Side-chain swaps in a minibinder against a Bacteroidota response regulatory domain

The target is a response regulatory domain-containing protein from Bacteroidota.

Target sequence: MTLSSYRVLIVDDNPTFAKALTMLIRSVLGAKLSVLDVATNGKEAIEKALKDERYNVIFMDVNMPEMDGIAATQIINRSLYRDTKIIAVSFLKDINTVKAMLESGAENFLYKDKLTIESIEKVFDISNKFEEKPL

Starting binder sequence: DEELKREVRRAIRRAEEESPGKGERAFAVALALEIDILKERFKERGEGDDPATVRIFNEAMDAIEDAFENGIPRSALIERIERILQ

Predicted complex (target, then binder):
């Protein structure tokens, strides 16, 4: 029985990006991906993240039309006590937006046009595993 | 001639460059990301709502998802996208 399983939430109102990121995450995680959900706005993201479901990683789009990713990140980060990573994603190259997301509790910031297998592996700490104990 | 067709073909070339030797699923992922980048660029220029443009992006993404799920070779995926573009 695998103990390394991931519950992932993607928050983005762009269905094309959500589909592309889903495929990328599935390619990286394979059988380790237990749950992958999509929220299309900040309100839905807060509702999903604060239910009894526990996500390991949340990919949060910065630029959404209503409640933006900054506000949603602040709310989710203040409500979480566990090791949930919030990763900001954006096409925007604005340094002030990057700073705001990191100050809101995002662990890292990724540009949507620079995503790679390696950048996603780093989010899940897959490439840094040097030692596995036999069990 | 047509800018959208040229840009989709450029996206295909970029996806090939990003996935050499990485298998068919890696190509599908790379192409999906390139299509999203292109769609965002058209949206920023006020061209994202054109019905033909919306159709091409939606049909291309459907083709890419099908290729990812079913292990369709990149040559067959590219051929399907070319038919979408005409």
């Amino acid at each position: 029985m695998t103990l390394s399983s991931y519950r992932v939430l993607i928050v983005d109102d762009n269905p094309t990006f959500a589909k592309a990121l889903t495929m990328l995450i599935r390619s990286v995680l394979g059988a380790k991906l237990s749950v992958l959900d999509v929220a299309t706005n900040g309100k839905e993201a807060i509702e999903k993240a604060l239910k009894d479901e526990r996500y390991n990683v949340i990919f949060m789009d910065v630029n959404m039309p209503e409640m933006d990713g900054i506000a949603a990140t602040q709310i989710i980060n203040r409500s979480l006590y566990r090791d949930t990573k919030i990763i900001a994603v954006s096409f925007l190259k604005d340094i002030n937006t990057v700073k705001a997301m990191l100050e809101s509790g995002a662990e890292n910031f990724l540009y949507k046009d620079k995503l790679t297998i390696e950048s996603i592996e780093k989010v899940f700490d897959i490439s840094n595993k040097f030692e596995e104990k036999p069990l | 001639d047509e800018e959208l067709k040229r840009e989709v073909r450029r996206a295909i070339r970029r996806a090939e460059e990003e996935s050499p030797g990485k298998g068919e699923r890696a190509f599908a992922v790379a192409l999906a990301l390139e299509i999203d980048i292109l769609k965002e660029r058209f949206k920023e220029r006020g061209e994202g709502d054109d019905p033909a443009t919306v159709r091409i992006f939606n049909e291309a993404m459907d083709a890419i998802e099908d290729a990812f799920e079913n292990g369709i070779p990149r040559s067959a995926l590219i051929e399907r996208i070319e038919r979408i573009l005409q």

All structures and effects described here come from computation, and none has been measured in an experiment.

The first design makes the swaps R25K, A26D and A30M in binder helix 2. R25 lies near the like-charged target R26, and neither alanine has a steady partner. The combination is predicted to be helpful and becomes the current lead. D26 hydrogen-bonds to target S27 and rests against I117, M30 grazes target L115, and K25 makes no lasting contact. The added contacts and reduced repulsion may both contribute.

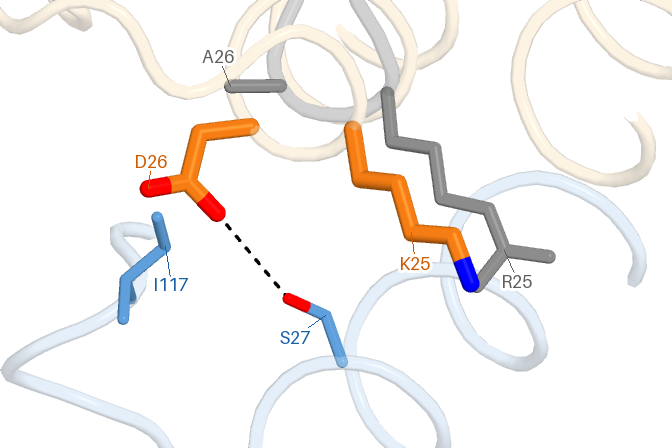
A26D and R25K near target S27 and I117, with old side chains in gray, new ones in orange and target residues in blue. Dashes in these pictures mark polar contacts in a single prediction; the text goes by what most predictions agree on, which may be fewer bonds.

D26N, D36H and I37V also lie in helix 2. D26 meets target S27 and I117, D36 hydrogen-bonds to target N14 and the F17 backbone, and I37 touches target F91 and D113. The swaps are predicted to be very harmful. No reliable binding pose emerges, so the cause is unclear, although histidine may be too bulky beside the target backbone.

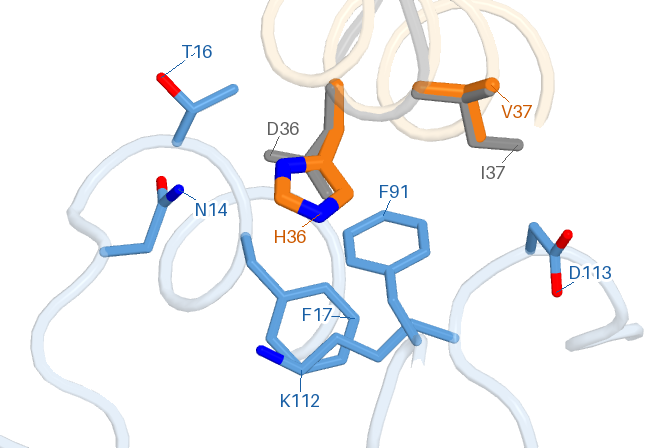
D36H and I37V with target N14, T16, F17, F91 and D113.

In helix 3, E65N and E69D replace glutamates that form salt bridges with target K19 and R26, respectively. This pair is predicted to be strongly harmful, and the binder cannot be placed with confidence. Asparagine removes a charge, while the shorter aspartate may not reach its partner.

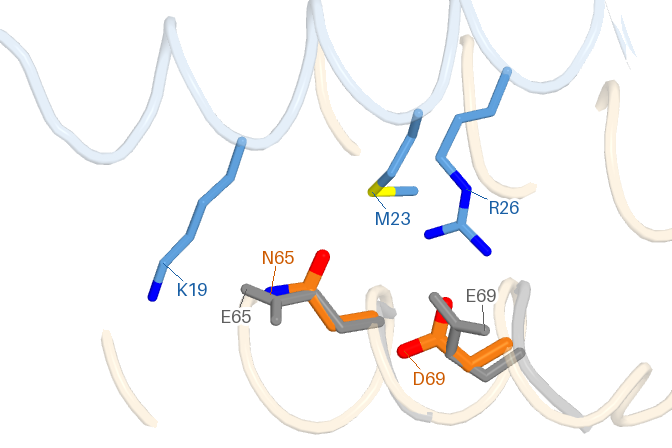
E65N and E69D overlaid on the lead's pose, near target K19, M23 and R26.

The next design combines D26P, L33Y and E65K. D26 bonds to target S27, L33 in helix 2 lies against target A20 and L115, and E65 pairs with target K19. The predicted effect is very harmful, with no dependable pose. Proline may disturb the helix, and lysine would face another positive charge.

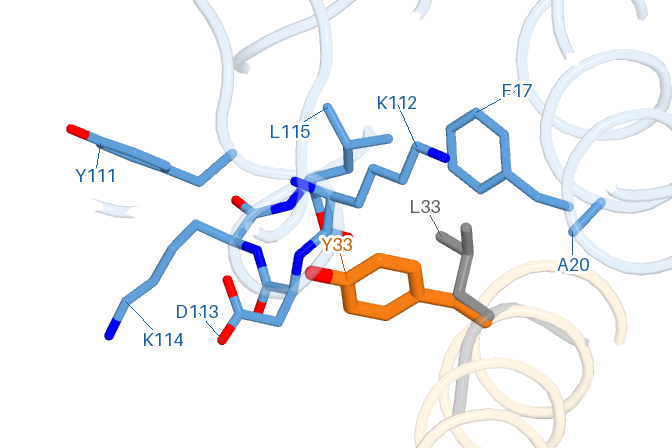
L33Y overlaid on the lead's pose, near target F17, A20 and Y111 to L115.

D36E, E40R and F68L change the aspartate bonded to target N14 and F17, a helix 2 glutamate on target F91, and a helix 3 ring on target M23 and R26. Together they are predicted to be highly harmful. The pose is too uncertain to explain this, though a longer side chain at position 36 could misalign its hydrogen bonds.

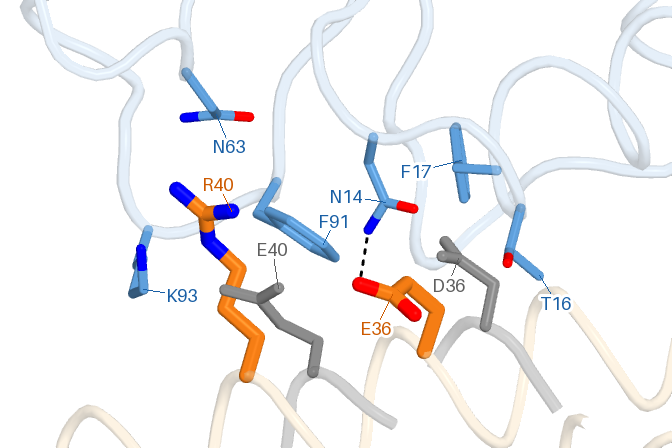
D36E and E40R with target N14, T16, F17, F91 and K93.

D26Y, M61Q and F68M replace the aspartate at target S27, a helix 3 methionine on target T16, and the ring on target M23 and R26. The set is predicted to be very harmful. Y26 meets target L24, I117 and L135, Q61 stays on target T16, and M68 touches target K19, A20 and M23. The binder shifts, and its A32 leaves target A20 and M23, suggesting that the new contacts come at the expense of the overall fit.

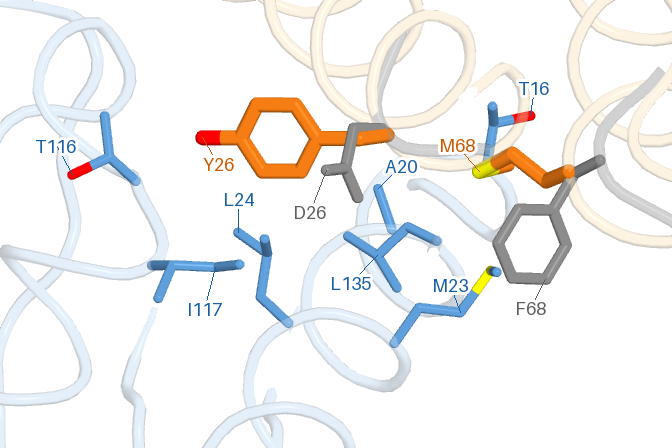
F68M and D26Y near target A20, M23, L24, I117 and L135, with the old binder overlaid on the new pose.

Another design carries V29L, M61F and E69V. V29 in helix 2 sits against target M23 and L24, M61 touches target T16, and E69 pairs with target R26. These swaps are predicted to be severely harmful and yield no trustworthy pose. Crowding by leucine and loss of the salt bridge are both plausible causes.

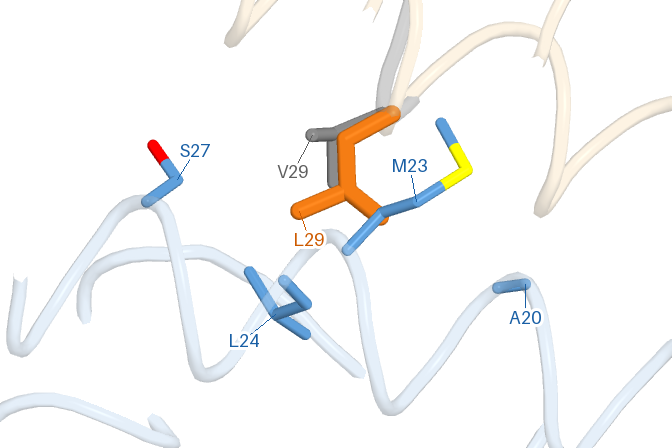
V29L overlaid on the lead's pose, near target A20, M23, L24 and S27.

K22R alters a binder loop residue with no steady partner, while V29A trims the side chain on target M23 and L24. The pair is predicted to be helpful, and both swaps join the current lead. R22 touches target I117 and forms a salt bridge with E121, and A29 keeps the valine's partners. Binder D26 adds a backbone hydrogen bond to target S27 and binder M30 reaches target T116 and I117, although binder L33 leaves target A20. The smaller alanine may let the helix settle closer while arginine secures the loop.

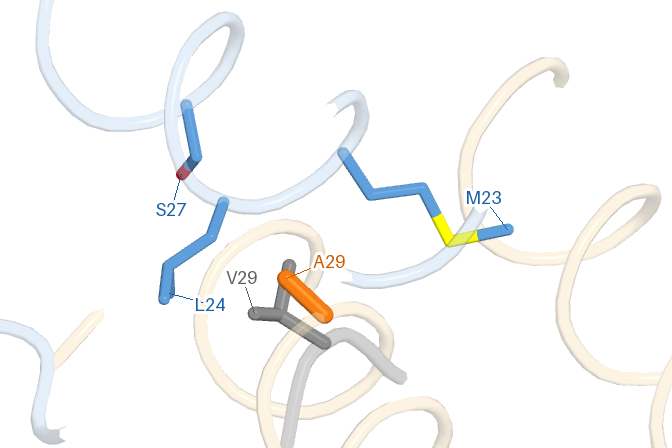
V29A with target M23, L24 and S27.

D36M and F68L replace the aspartate bonded to target N14 and F17 and the ring now touching target M23, R26 and S27. They are predicted to be very harmful. M36 lies against target T16, F17 and F91 without hydrogen bonds, and L68 retains only target M23. Nonpolar contact at position 36 apparently fails to offset the lost bonds and the smaller side chain at 68.

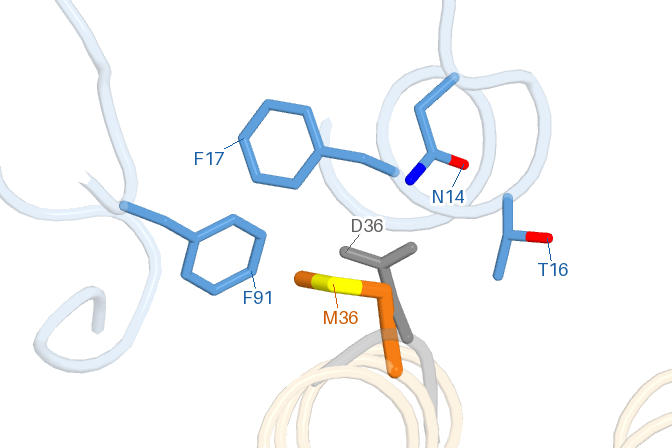
D36M with target N14, T16, F17 and F91.

K25R, L33K and D36Q come next. K25 brushes target S27, L33 contacts target F17 and L115, and D36 bonds to target N14 and F17. The change is predicted to be harmful. K33 gains a hydrogen bond to the target L115 backbone, but Q36 merely touches target T16 and F17, and R25 again approaches target R26. Repulsion and the lost bonds probably outweigh the gain.

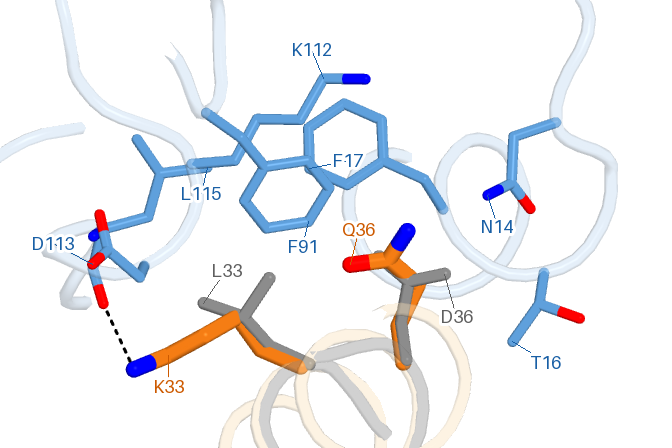
D36Q and L33K with target N14, T16, F17 and L115.

L33D, E65L and F68L affect the leucine on target F17 and L115, the glutamate paired with target K19, and the ring on target M23, R26 and S27. A strongly harmful effect is predicted, and the binder's placement becomes uncertain. Burying aspartate among nonpolar residues is likely costly, though the other swaps may share the blame.

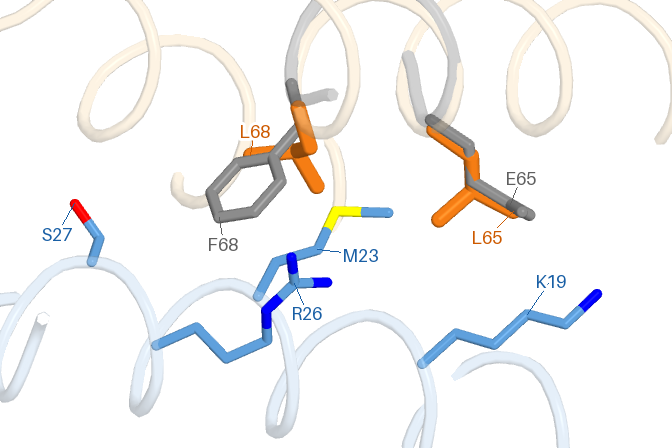
E65L and F68L overlaid on the lead's pose, near target K19, M23, R26 and S27.

With R22V, D26A and L33F, the outgoing residues contact target E121 and I117, S27 and I117, and F17 and L115, respectively. The swaps are predicted to be very harmful. F33 reaches further, to target A20, K112 and D113, but V22 keeps only target I117 and A26 hardly meets the target. Losing the salt bridge and hydrogen bonds seems to matter more than the added packing.

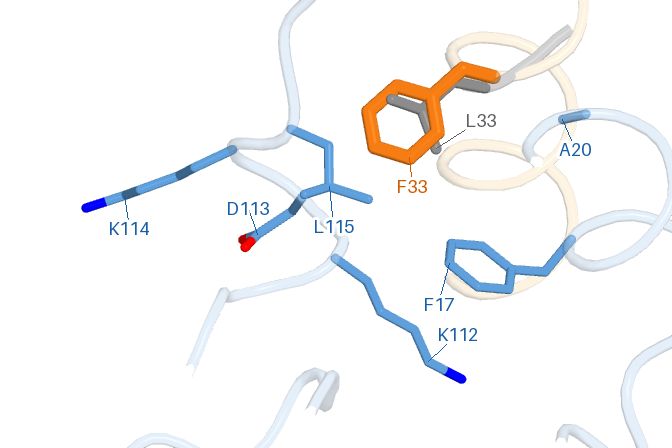
L33F with target F17, A20 and K112 to L115.

The following design combines D36S, I37N and M61F. D36 bonds to target N14 and F17, I37 rests on target F91 and D113, and M61 touches only target T16. The set is predicted to be helpful and is carried into the current lead. S36 keeps the bond to the target F17 backbone, though not to N14. N37 retains the isoleucine's partners and adds a hydrogen bond to the target K112 backbone, while F61 spreads across target T16, K19, A20 and M23. Both additions could help, and the earlier setback involving M61F may have come from its companion swaps.

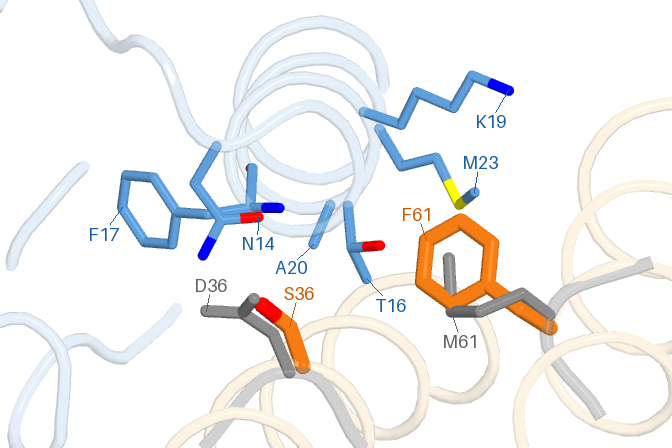
D36S and M61F with target N14, T16, F17, K19, A20 and M23.

D26W and L33Y put aromatic rings in place of the aspartate at target S27 and I117 and the leucine on target F17 and L115. This is predicted to be harmful. W26 adds packing against target L24 and V28, and Y33 hydrogen-bonds to the target backbone from K112 to L115. However, the side-chain bond to target S27 disappears, binder M30 leaves target T116, and binder N37 and E44 leave target F91. The rings may prop their neighbours away from the surface.

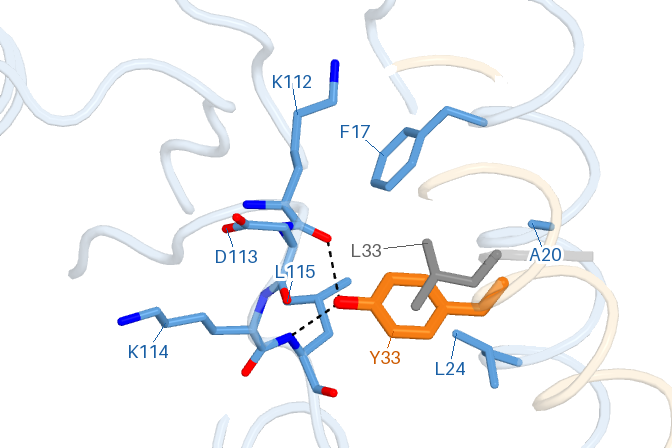
L33Y with target F17, L24 and K112 to L115.

R22S and R41Y replace the loop arginine, now paired with target E118 and E121, and a helix 2 arginine on target F91. The swaps are predicted to be harmless but bring no gain, so the current lead stays. Neither new residue has a steady partner, which suggests that these arginine contacts are dispensable here.

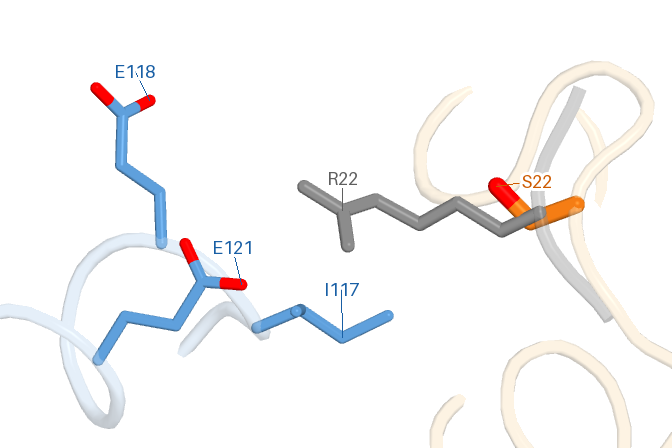
R22S with target I117, E118 and E121.

A29E, M30E and E69W change the alanine on target M23 and L24, the methionine on target T116 and I117, and the glutamate paired with target R26. They are predicted to be severely harmful, leaving no credible pose. Placing charges against a largely nonpolar patch while removing a salt bridge is a likely explanation.

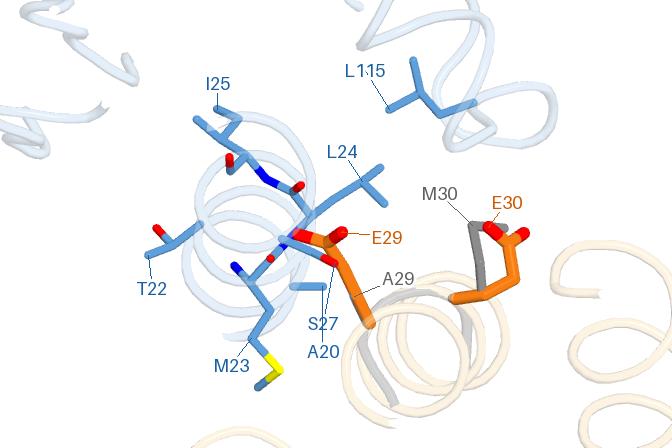
A29E and M30E overlaid on the lead's pose, near target M23, L24, S27 and L115.

E44Y, F61W and F68M replace a helix 2 glutamate on target F91 and the helix 3 rings that share target M23. The predicted effect is neutral, and the swaps are not kept. W61 covers the same residues as F61, Y44 has no steady contact, and M68 keeps only target M23. Gains elsewhere, such as binder M30 on target L24, may balance the losses.

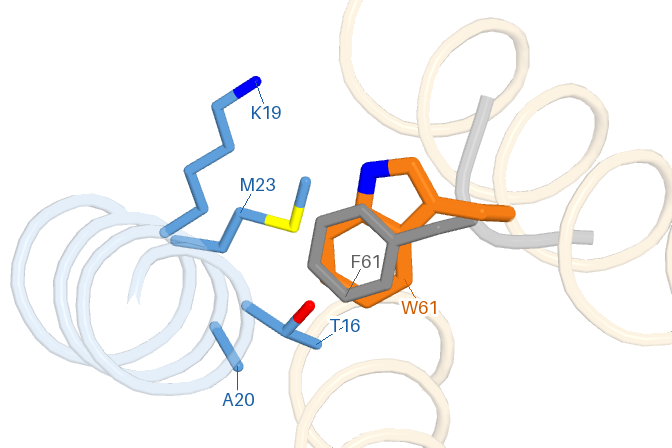
F61W with target T16, K19, A20 and M23.

L33P, E44K and E65K alter residues resting on target F17 and L115, F91, and M23, respectively. The combination is predicted to be very harmful, and no reliable pose is found. Proline probably disrupts helix 2, and K65 may repel target K19.

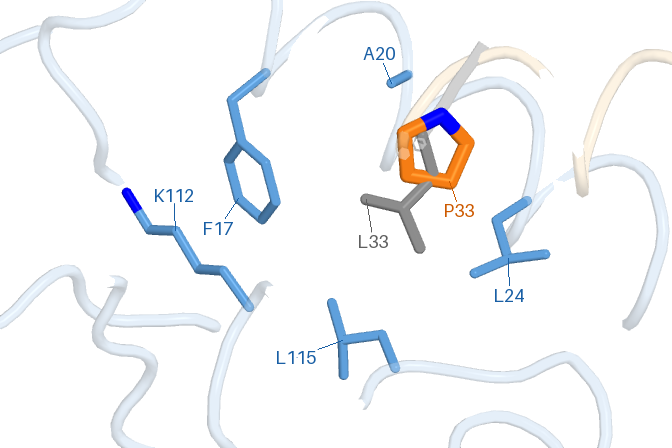
L33P overlaid on the lead's pose, near target F17, A20, L24 and L115.

The best design overall carries K22R, R25K, A26D, V29A, A30M, D36S, I37N and M61F. It is predicted to be far better than the starting binder, and its interface is modelled with confidence.

Final binder sequence: DEELKREVRRAIRRAEEESPGRGEKDFAAMLALEISNLKERFKERGEGDDPATVRIFNEAFDAIEDAFENGIPRSALIERIERILQ

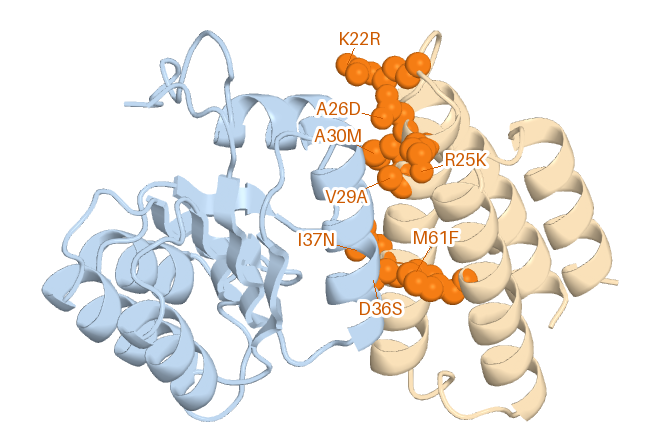
The final complex, with the target in pale blue, the binder in pale orange and side chains that differ from the start as orange spheres.

The predictions favor a binder that covers the target's nonpolar surface with a small residue at position 29, methionine at 30, leucine at 33 and an aromatic ring at 61. Phenylalanine suits position 68, although methionine is tolerated in the design containing W61. Around this core they favor short polar side chains: aspartate at 26 for target S27, serine or aspartate at 36 for the target F17 backbone, and asparagine at 37 for the target K112 backbone. Glutamates at 65 and 69 suit the region around target K19 and R26, whereas the contacts from binder positions 22, 41 and 44 appear optional.

The predictions disfavor designs with longer side chains at 36, large rings at 26 or 33, charges at 29, 30 or 33, proline in helix 2, or loss of the glutamate at 65 or 69. Because every design changes several residues together, each of these preferences is an inference from combined effects.